Researcher: The target is an Smr domain-containing protein from unclassified Chloroflexota: MRRKQRSKTLPSVIRTGIYSSESAGLELDLHRLTIDEALPKVDQFLYDAYVSRVYSVRIVHGKGTGVLRSAVRGYLPQHHLVKSFRLAGREEGGVGVTIVKLVDK

The starting antibody Fv, numbered sequentially along each chain, is: VH: QVQLQQSGAELARPGASVKLSCKASGYTFTDYDMNWVKQRTGQGLEWIGEISPEFGDTYYNEKFKGKATLTADKSSSTAYMQLSSLTSEDSAVYFCTRSTDYYSDNGGAFPYWGQGTLVTVSA VL: QAVVTQESALTTSPGETVTLTCRSSTGAITRYNIVNWVQEKPDHLFTGLIGGTSNRAPGVPARFSGSLIGDKAALTITGAQTEDEAIYFCALITDYGTVFGGGTKLTVL

Predicted structure:
Amino acid sequence: MRRKQRSKTLPSVIRTGIYSSESAGLELDLHRLTIDEALPKVDQFLYDAYVSRVYSVRIVHGKGTGVLRSAVRGYLPQHHLVKSFRLAGREEGGVGVTIVKLVDK
Amino acid sequence: QVQLQQSGAELARPGASVKLSCKASGYTFTDYDMNWVKQRTGQGLEWIGEISPEFGDTYYNEKFKGKATLTADKSSSTAYMQLSSLTSEDSAVYFCTRSTDYYSDNGGAFPYWGQGTLVTVSA
Amino acid sequence: QAVVTQESALTTSPGETVTLTCRSSTGAITRYNIVNWVQEKPDHLFTGLIGGTSNRAPGVPARFSGSLIGDKAALTITGAQTEDEAIYFCALITDYGTVFGGGTKLTVL
């Protein structure tokens, strides 16, 4: 529902171009948010990325208590735009970041 | 095969402390949060807290702050819970359970549980 | 803090479909909430069944499914078996940690 309501607006996060790397992309920073604030933003972010044809994105949830990481990673499998996800490697931000691959259009 | 092997039963007096262990095998210990859960006889489950073994970050149920202390030893893949200032209310079976699966293969928050450690506090 | 409510007991028969529910005192359980389901068999044998509201844990039989029904989370057992007789807990992830429901004792006769 919410995805269609935002299809006509530019994404709130602009992709940064990096000629030499596939690791650059849209990023959503969730730390200091509650779960109730964070998950709707993840939903909107994935939709905006998909509409903008960005199929690899980063979600920064932090390494702190793990509550937000657990919520995000519990949410992603049920999201229809998500193809797969993994924790970031050390060079990609480590366990404070989840890398999400979206379904291709 | 994921296994969580917990330490043996504890018998303690009021006011004492006990330290329970949970040894993990069959996966990369630092990739998952470890949770602790309390079950009193004839009652439901209470979540105590979790620890992220990579950095040692902890988060507690407010009810258990000051009662429980969670630690982890990466070199032995072992999580610990210390219960302090024991009272009869602390008599229960305590479980460790692994959190979050890091791939999309459907782990969820609590796929694997230890066998439980009985703690008995008696005068 | 949230109070999570489940049926205290349900009875079913082998081959029947049974649905257990999980409700939060703080409002509807939606796709923006994360609910896990855990099975307890005799002698404290706990097994995680469902994570992330609908994802089966490794090795869990396909007859177990998690979903949202109305404003509640649900665990459905399609074609219940006698070995499914157990206590089932739901757990809601909140900003204050995980809150377990009181558990549903399922009897399979």

Modeller: All structures and binding effects discussed here are computed, not measured.

Researcher: What happens with heavy-chain threonine 100 to aspartate and tyrosine 102 to tryptophan?

Modeller: Thr100 grazes target Arg73, while Tyr102 rests against target Arg73 and Leu87. The predicted effect is strongly negative. No reliable pose emerges; tryptophan may be too bulky here, but neither replacement can be blamed alone.

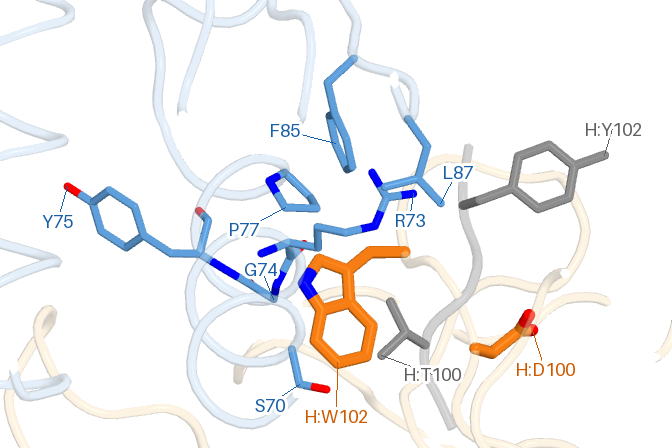
Heavy-chain Asp100 and Trp102 overlaid on the earlier pose near target Arg73 and Leu87, with old side chains gray, new ones orange and target residues blue. Here and below, any dashes link polar atoms that lie close in one sampled model; a bond that most other predictions lack is treated as absent in the text.

Researcher: And heavy-chain aspartate 31 to glycine and glutamate 50 to aspartate, with light-chain tyrosine 32 to arginine and glycine 52 to aspartate?

Modeller: Tyr32 lies against target Leu39, Pro40 and Tyr75 and hydrogen-bonds to Asp43; the other three make little or no contact. This design ranks far lower. Its placement is uncertain, though losing that aromatic packing is a plausible contributor.

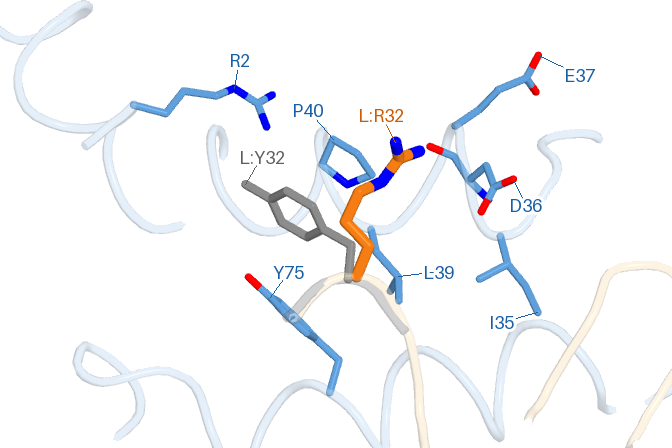
Light-chain tyrosine 32 to arginine, overlaid on the earlier pose near target Leu39, Pro40 and Tyr75.

Researcher: What about heavy-chain serine 52 to leucine and tyrosine 59 to tryptophan?

Modeller: Ser52 hydrogen-bonds to target Arg69, and Tyr59 contacts target Thr65 and Val67. The pair is predicted to strengthen binding, and this becomes the template for further replacements. Leu52 meets target Val95, while Trp59 hydrogen-bonds to the target backbone at Lys63 and Gly64 and covers Thr65, Gly66 and Arg69. Either larger side chain could help by burying more surface.

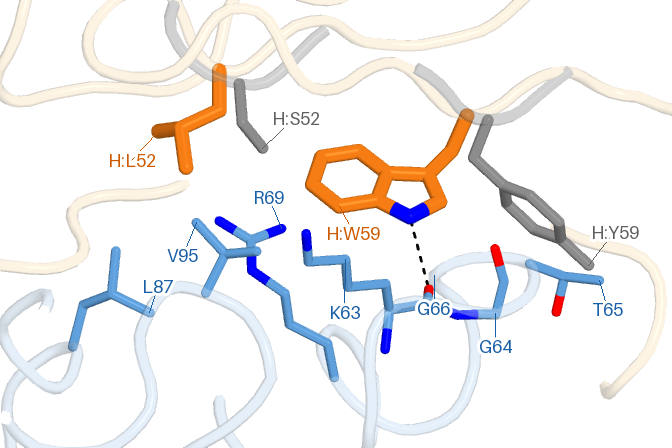
Heavy-chain Leu52 and Trp59 near target Lys63, Arg69 and Val95, with the old binder overlaid on the new pose.

Researcher: How about heavy-chain tryptophan 59 to glycine with light-chain aspartate 95 to glycine?

Modeller: Trp59 holds that target loop, and Asp95 contacts target Thr34 and Ile35, hydrogen-bonding to the latter's backbone. Predicted affinity is much lower. There is no dependable pose, perhaps because two contact patches lose their side chains at once.

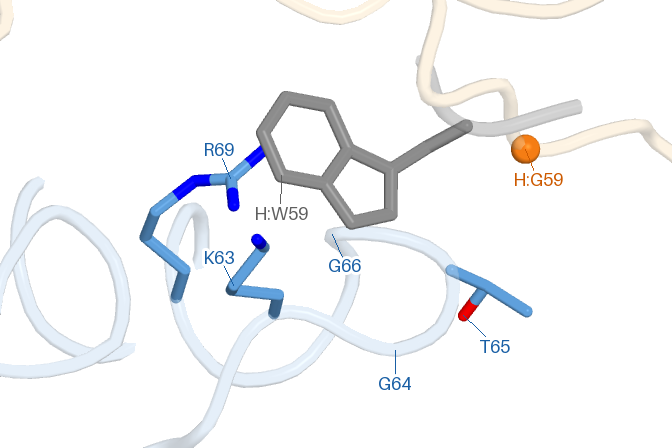
Heavy-chain tryptophan 59 to glycine, with target Lys63 through Gly66 and Arg69.

Researcher: What does light-chain arginine 31 to glutamate do?

Modeller: Arg31 forms a salt bridge with target Asp43. The replacement is expected to reduce affinity sharply. Glu31 puts a negative charge beside that aspartate and the pose shifts, suggesting repulsion.

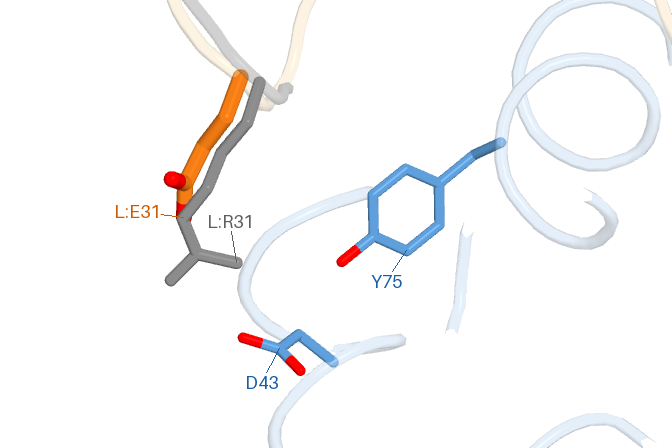
Light-chain arginine 31 to glutamate, with target Asp43 and Tyr75.

Researcher: Consider heavy-chain serine 104 to phenylalanine and glycine 107 to aspartate, plus light-chain asparagine 55 to isoleucine and aspartate 95 to leucine.

Modeller: Ser104 and Asn55 only skim the target, Gly107 has no stable contact, and Asp95 bonds to target Ile35's backbone. The design ranks far below the template, with no trustworthy pose. Leucine's side chain cannot hydrogen-bond, which may matter, but the other replacements could contribute too.

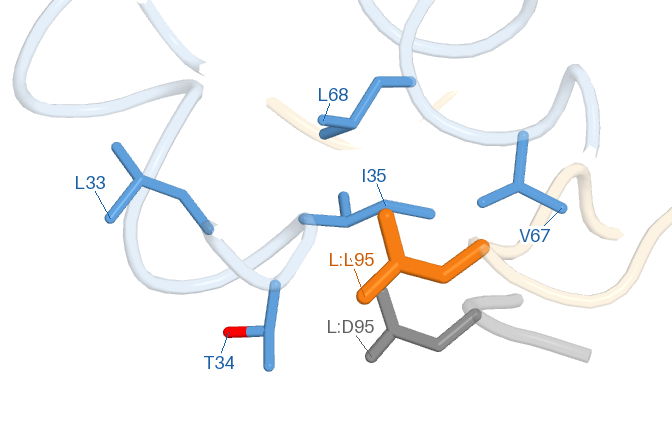
Light-chain aspartate 95 to leucine, overlaid on the earlier pose near target Thr34 and Ile35.

Researcher: And light-chain glycine 52 to asparagine with tyrosine 96 to methionine?

Modeller: Gly52 brushes target Gly74 and Gln78, and Tyr96 brushes target Val67. Predicted affinity is about the same, so the template stays. Asn52 packs against both its target neighbours and bonds to Gly74's backbone, Met96 remains marginal, and heavy-chain Tyr102 gains a hydrogen bond to target Arg73. The extra contacts bring no evident benefit.

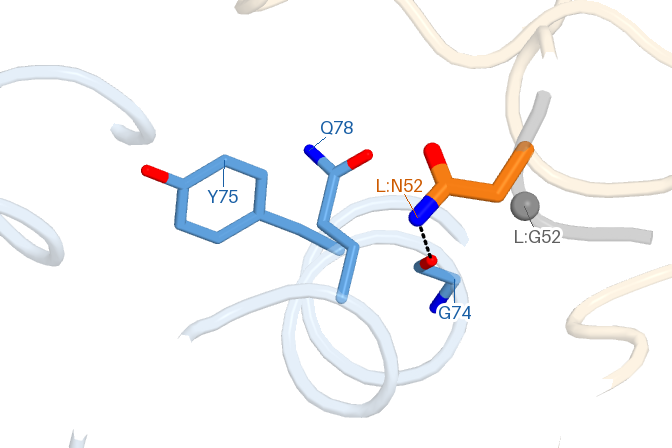
Light-chain glycine 52 to asparagine, with target Gly74, Tyr75 and Gln78.

Researcher: What about light-chain threonine 94 to isoleucine?

Modeller: Thr94 lightly touches target Ile35 and Val67. This is predicted to weaken binding greatly. Ile94 makes the same faint contacts, so they do not explain the loss.

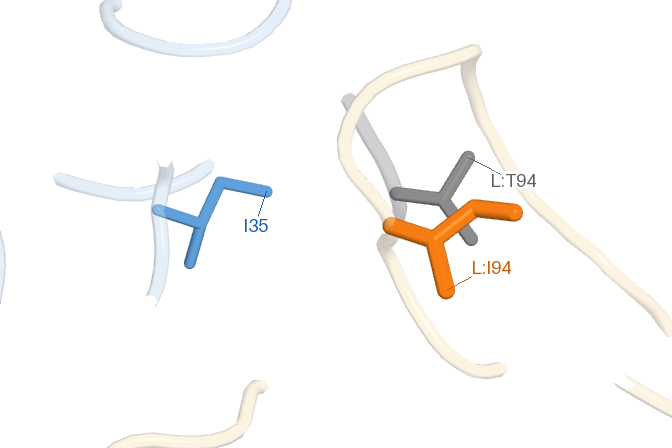
Light-chain threonine 94 to isoleucine, with target Ile35.

Researcher: And next door, light-chain isoleucine 93 to leucine?

Modeller: Ile93 sits against Ser70 and Ala71 on a target helix. The predicted effect is positive, and Leu93 joins the template. It keeps both contacts and adds target Ile35, probably because branching farther from the backbone fits this spot better.

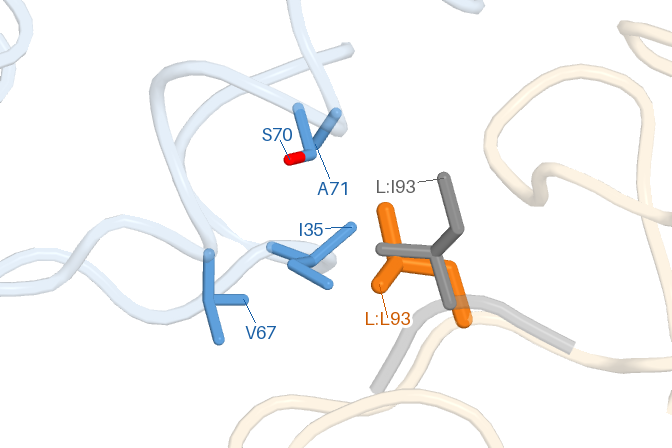
Light-chain isoleucine 93 to leucine, with target Ile35, Ser70 and Ala71.

Researcher: How does heavy-chain aspartate 31 to asparagine fare?

Modeller: Asp31 has no lasting target contact. The predicted effect is neutral, leaving the template unchanged. Asn31 has none either, so this charge appears unimportant.

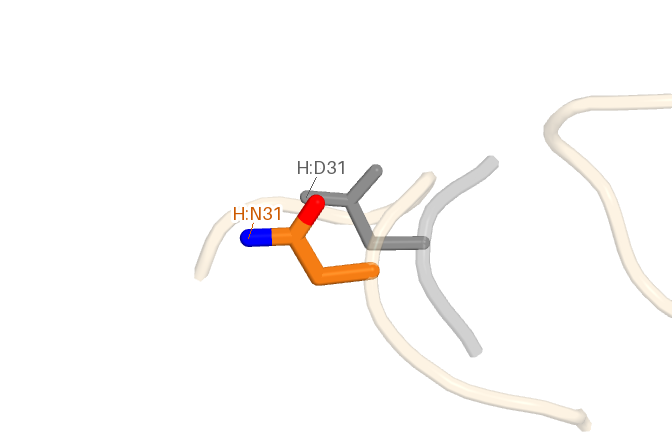
Heavy-chain aspartate 31 to asparagine, with no target residue close enough to draw.

Researcher: Consider heavy-chain leucine 52 to isoleucine and aspartate 101 to glutamate, with light-chain asparagine 33 to aspartate and glycine 97 to lysine.

Modeller: Leu52 contacts target Val95, and Asp101's backbone bonds to target Arg73. Asn33 grazes target Asp36 and Gln78, and Gly97 grazes target Val67. The combination is expected to reduce affinity severely. Without a reliable pose, repulsion from target Asp36 and crowding by lysine are only possibilities.

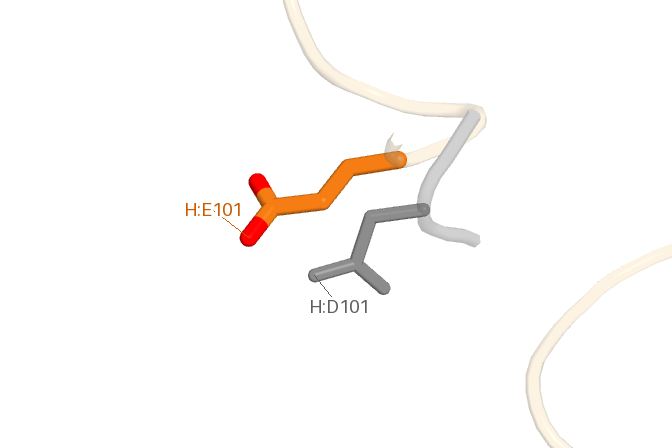
Heavy-chain aspartate 101 to glutamate, overlaid on the earlier pose, with no target residue close enough to draw.

Researcher: What about heavy-chain tyrosine 103 to tryptophan and asparagine 106 to valine?

Modeller: Tyr103 skims target Arg73 and the Phe85 to Leu87 strand; Asn106 skims target Pro77. The design ranks about level and is not kept. Trp103 settles against target Arg86 and Leu87, Val106 loses contact, and heavy-chain Asp57 gains a salt bridge to target Lys63. More bulk here seems to offer little.

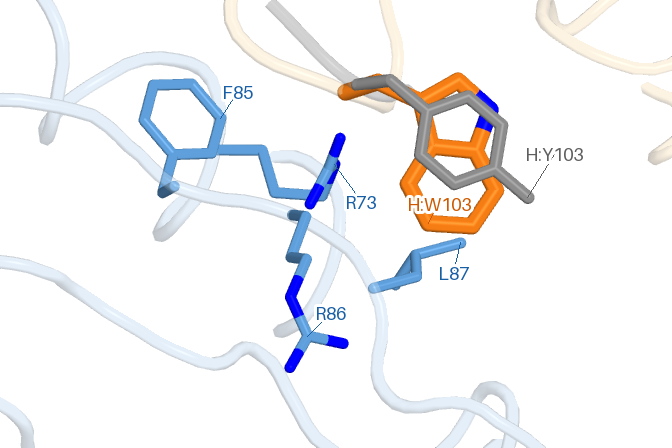
Heavy-chain tyrosine 103 to tryptophan, with target Arg73, Arg86 and Leu87.

Researcher: And heavy-chain tryptophan 59 to tyrosine, aspartate 101 to proline, tyrosine 103 to glycine and aspartate 105 to serine?

Modeller: Trp59 bonds to the target's Lys63 loop and Asp101's backbone to target Arg73, while Tyr103 and Asp105 make glancing contacts. Predicted affinity is higher, and all four enter the template. Tyr59 lies along target Lys63 through Gly66; Pro101, Gly103 and Ser105 touch little. Target Arg73 loses its bonds to the backbone of heavy-chain residues 101 and 102, but gains a salt bridge with heavy-chain Asp33 and hydrogen bonds with Ser99 and Thr100's backbone. A reshaped binder loop may seat that arginine better, though no single replacement earns the credit.

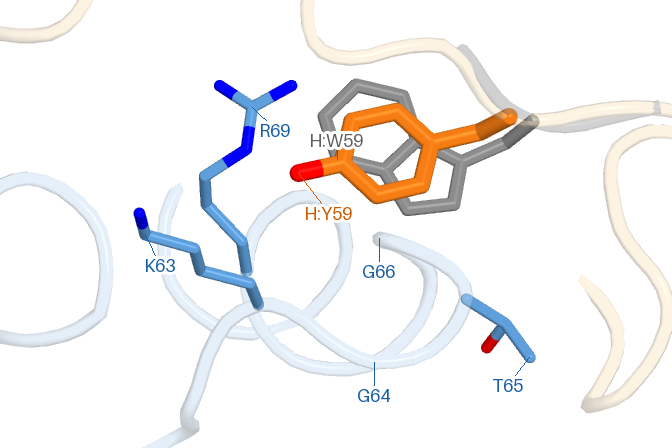
Heavy-chain tryptophan 59 to tyrosine, with target Lys63 through Gly66 and Arg69.

Researcher: What does heavy-chain aspartate 57 to glutamate do?

Modeller: Asp57 just reaches target Lys63 and Val95. Predicted binding is essentially unchanged, so the template keeps aspartate. Glu57 forms a salt bridge with target Lys63, whose benefit may be offset by shedding water and restraining flexible side chains.

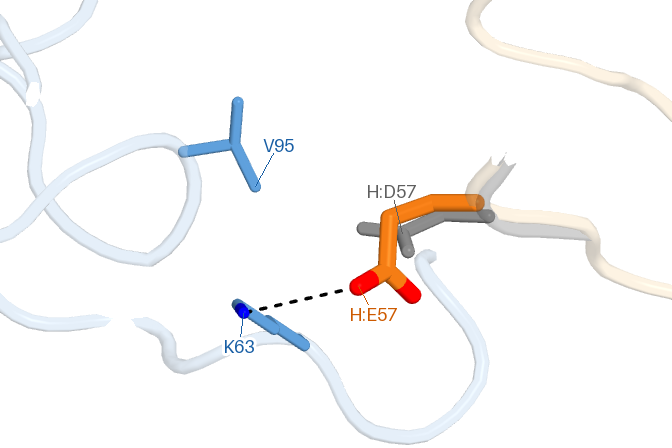
Heavy-chain aspartate 57 to glutamate, with target Lys63 and Val95.

Researcher: How about heavy-chain leucine 52 to tyrosine and tyrosine 102 to leucine?

Modeller: Leu52 now rests on target Arg69. Tyr102 nestles among target Arg69, Arg73, Phe85, Arg86, Leu87 and Thr98, hydrogen-bonding to Thr98 and Arg69's backbone. The pair ranks much lower. Tyr52 adds target Val95, but Leu102 retains only target Arg73 and Leu87. Heavy-chain Glu50 and Ser99 also lose their bonds to target Arg69 and Arg73, respectively. Losing Tyr102 is the likelier cause, though it is not isolated.

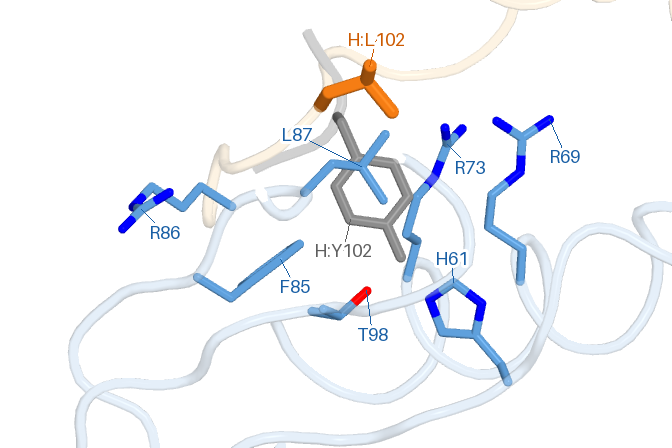
Heavy-chain tyrosine 102 to leucine, with target Arg69, Arg73, Leu87 and Thr98.

Researcher: And light-chain arginine 31 to lysine?

Modeller: Arg31 still pairs with target Asp43. Lysine is predicted to weaken binding and is not adopted. The salt bridge survives, so charge alone seems insufficient; arginine's longer reach and broader hydrogen-bonding group may suit the aspartate better.

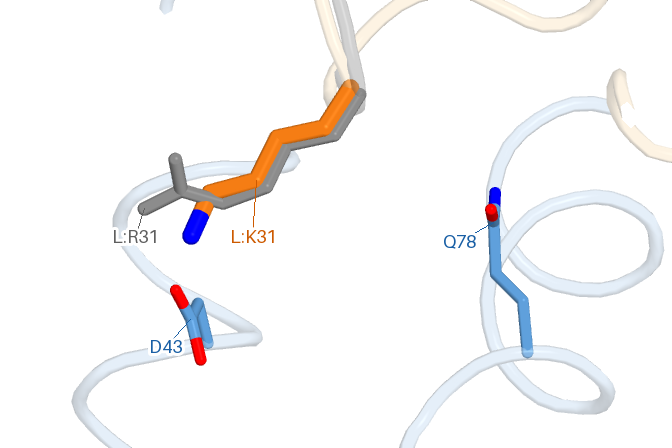
Light-chain arginine 31 to lysine, with target Asp43 and Gln78.

Researcher: Which design ranks highest overall?

Modeller: The one carrying heavy-chain Leu52, Pro101, Gly103 and Ser105 and light-chain Leu93, with heavy-chain Tyr59 restored. It ranks far above the start and has a confidently predicted interface: VH: QVQLQQSGAELARPGASVKLSCKASGYTFTDYDMNWVKQRTGQGLEWIGEILPEFGDTYYNEKFKGKATLTADKSSSTAYMQLSSLTSEDSAVYFCTRSTPYGSSNGGAFPYWGQGTLVTVSA VL: QAVVTQESALTTSPGETVTLTCRSSTGAITRYNIVNWVQEKPDHLFTGLIGGTSNRAPGVPARFSGSLIGDKAALTITGAQTEDEAIYFCALLTDYGTVFGGGTKLTVL

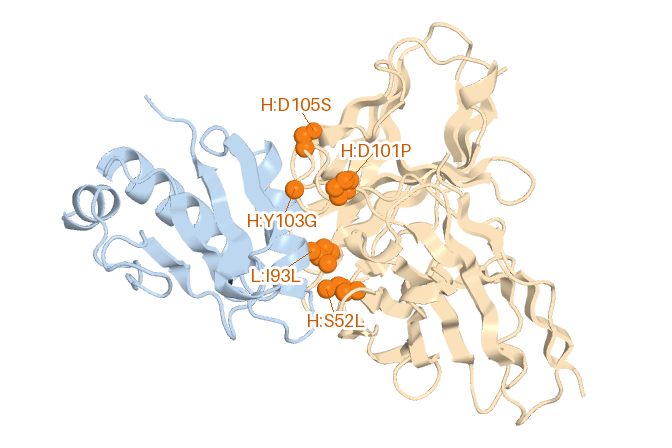
The final complex, with the target pale blue, the binder pale orange and side chains differing from the start as orange spheres.

Researcher: What does this target want from a binder?

Modeller: The predictions favor acidic and polar partners around target Arg69 and Arg73, supplied by heavy-chain Asp33, Glu50, Ser99 and Thr100's backbone. On the heavy chain they also favor Tyr102 between the target's helix and strands, an aromatic at 59 along the target's Lys63 loop, and nonpolar Leu52 and Phe55 against target Arg69 and Val95. Heavy-chain Pro101, Gly103 and Ser105 are supported only as a set with Tyr59.

On the light chain, they favor Arg31 opposite target Asp43, aromatic Tyr32 and aliphatic Ile34 and Leu93 against the target's helices, and Asp95 bonding to target Ile35's backbone.

They argue against glutamate or lysine at light-chain 31, isoleucine at light-chain 94, and combinations that remove those aromatic anchors or light-chain Asp95. Extra peripheral contacts do not by themselves raise predicted affinity.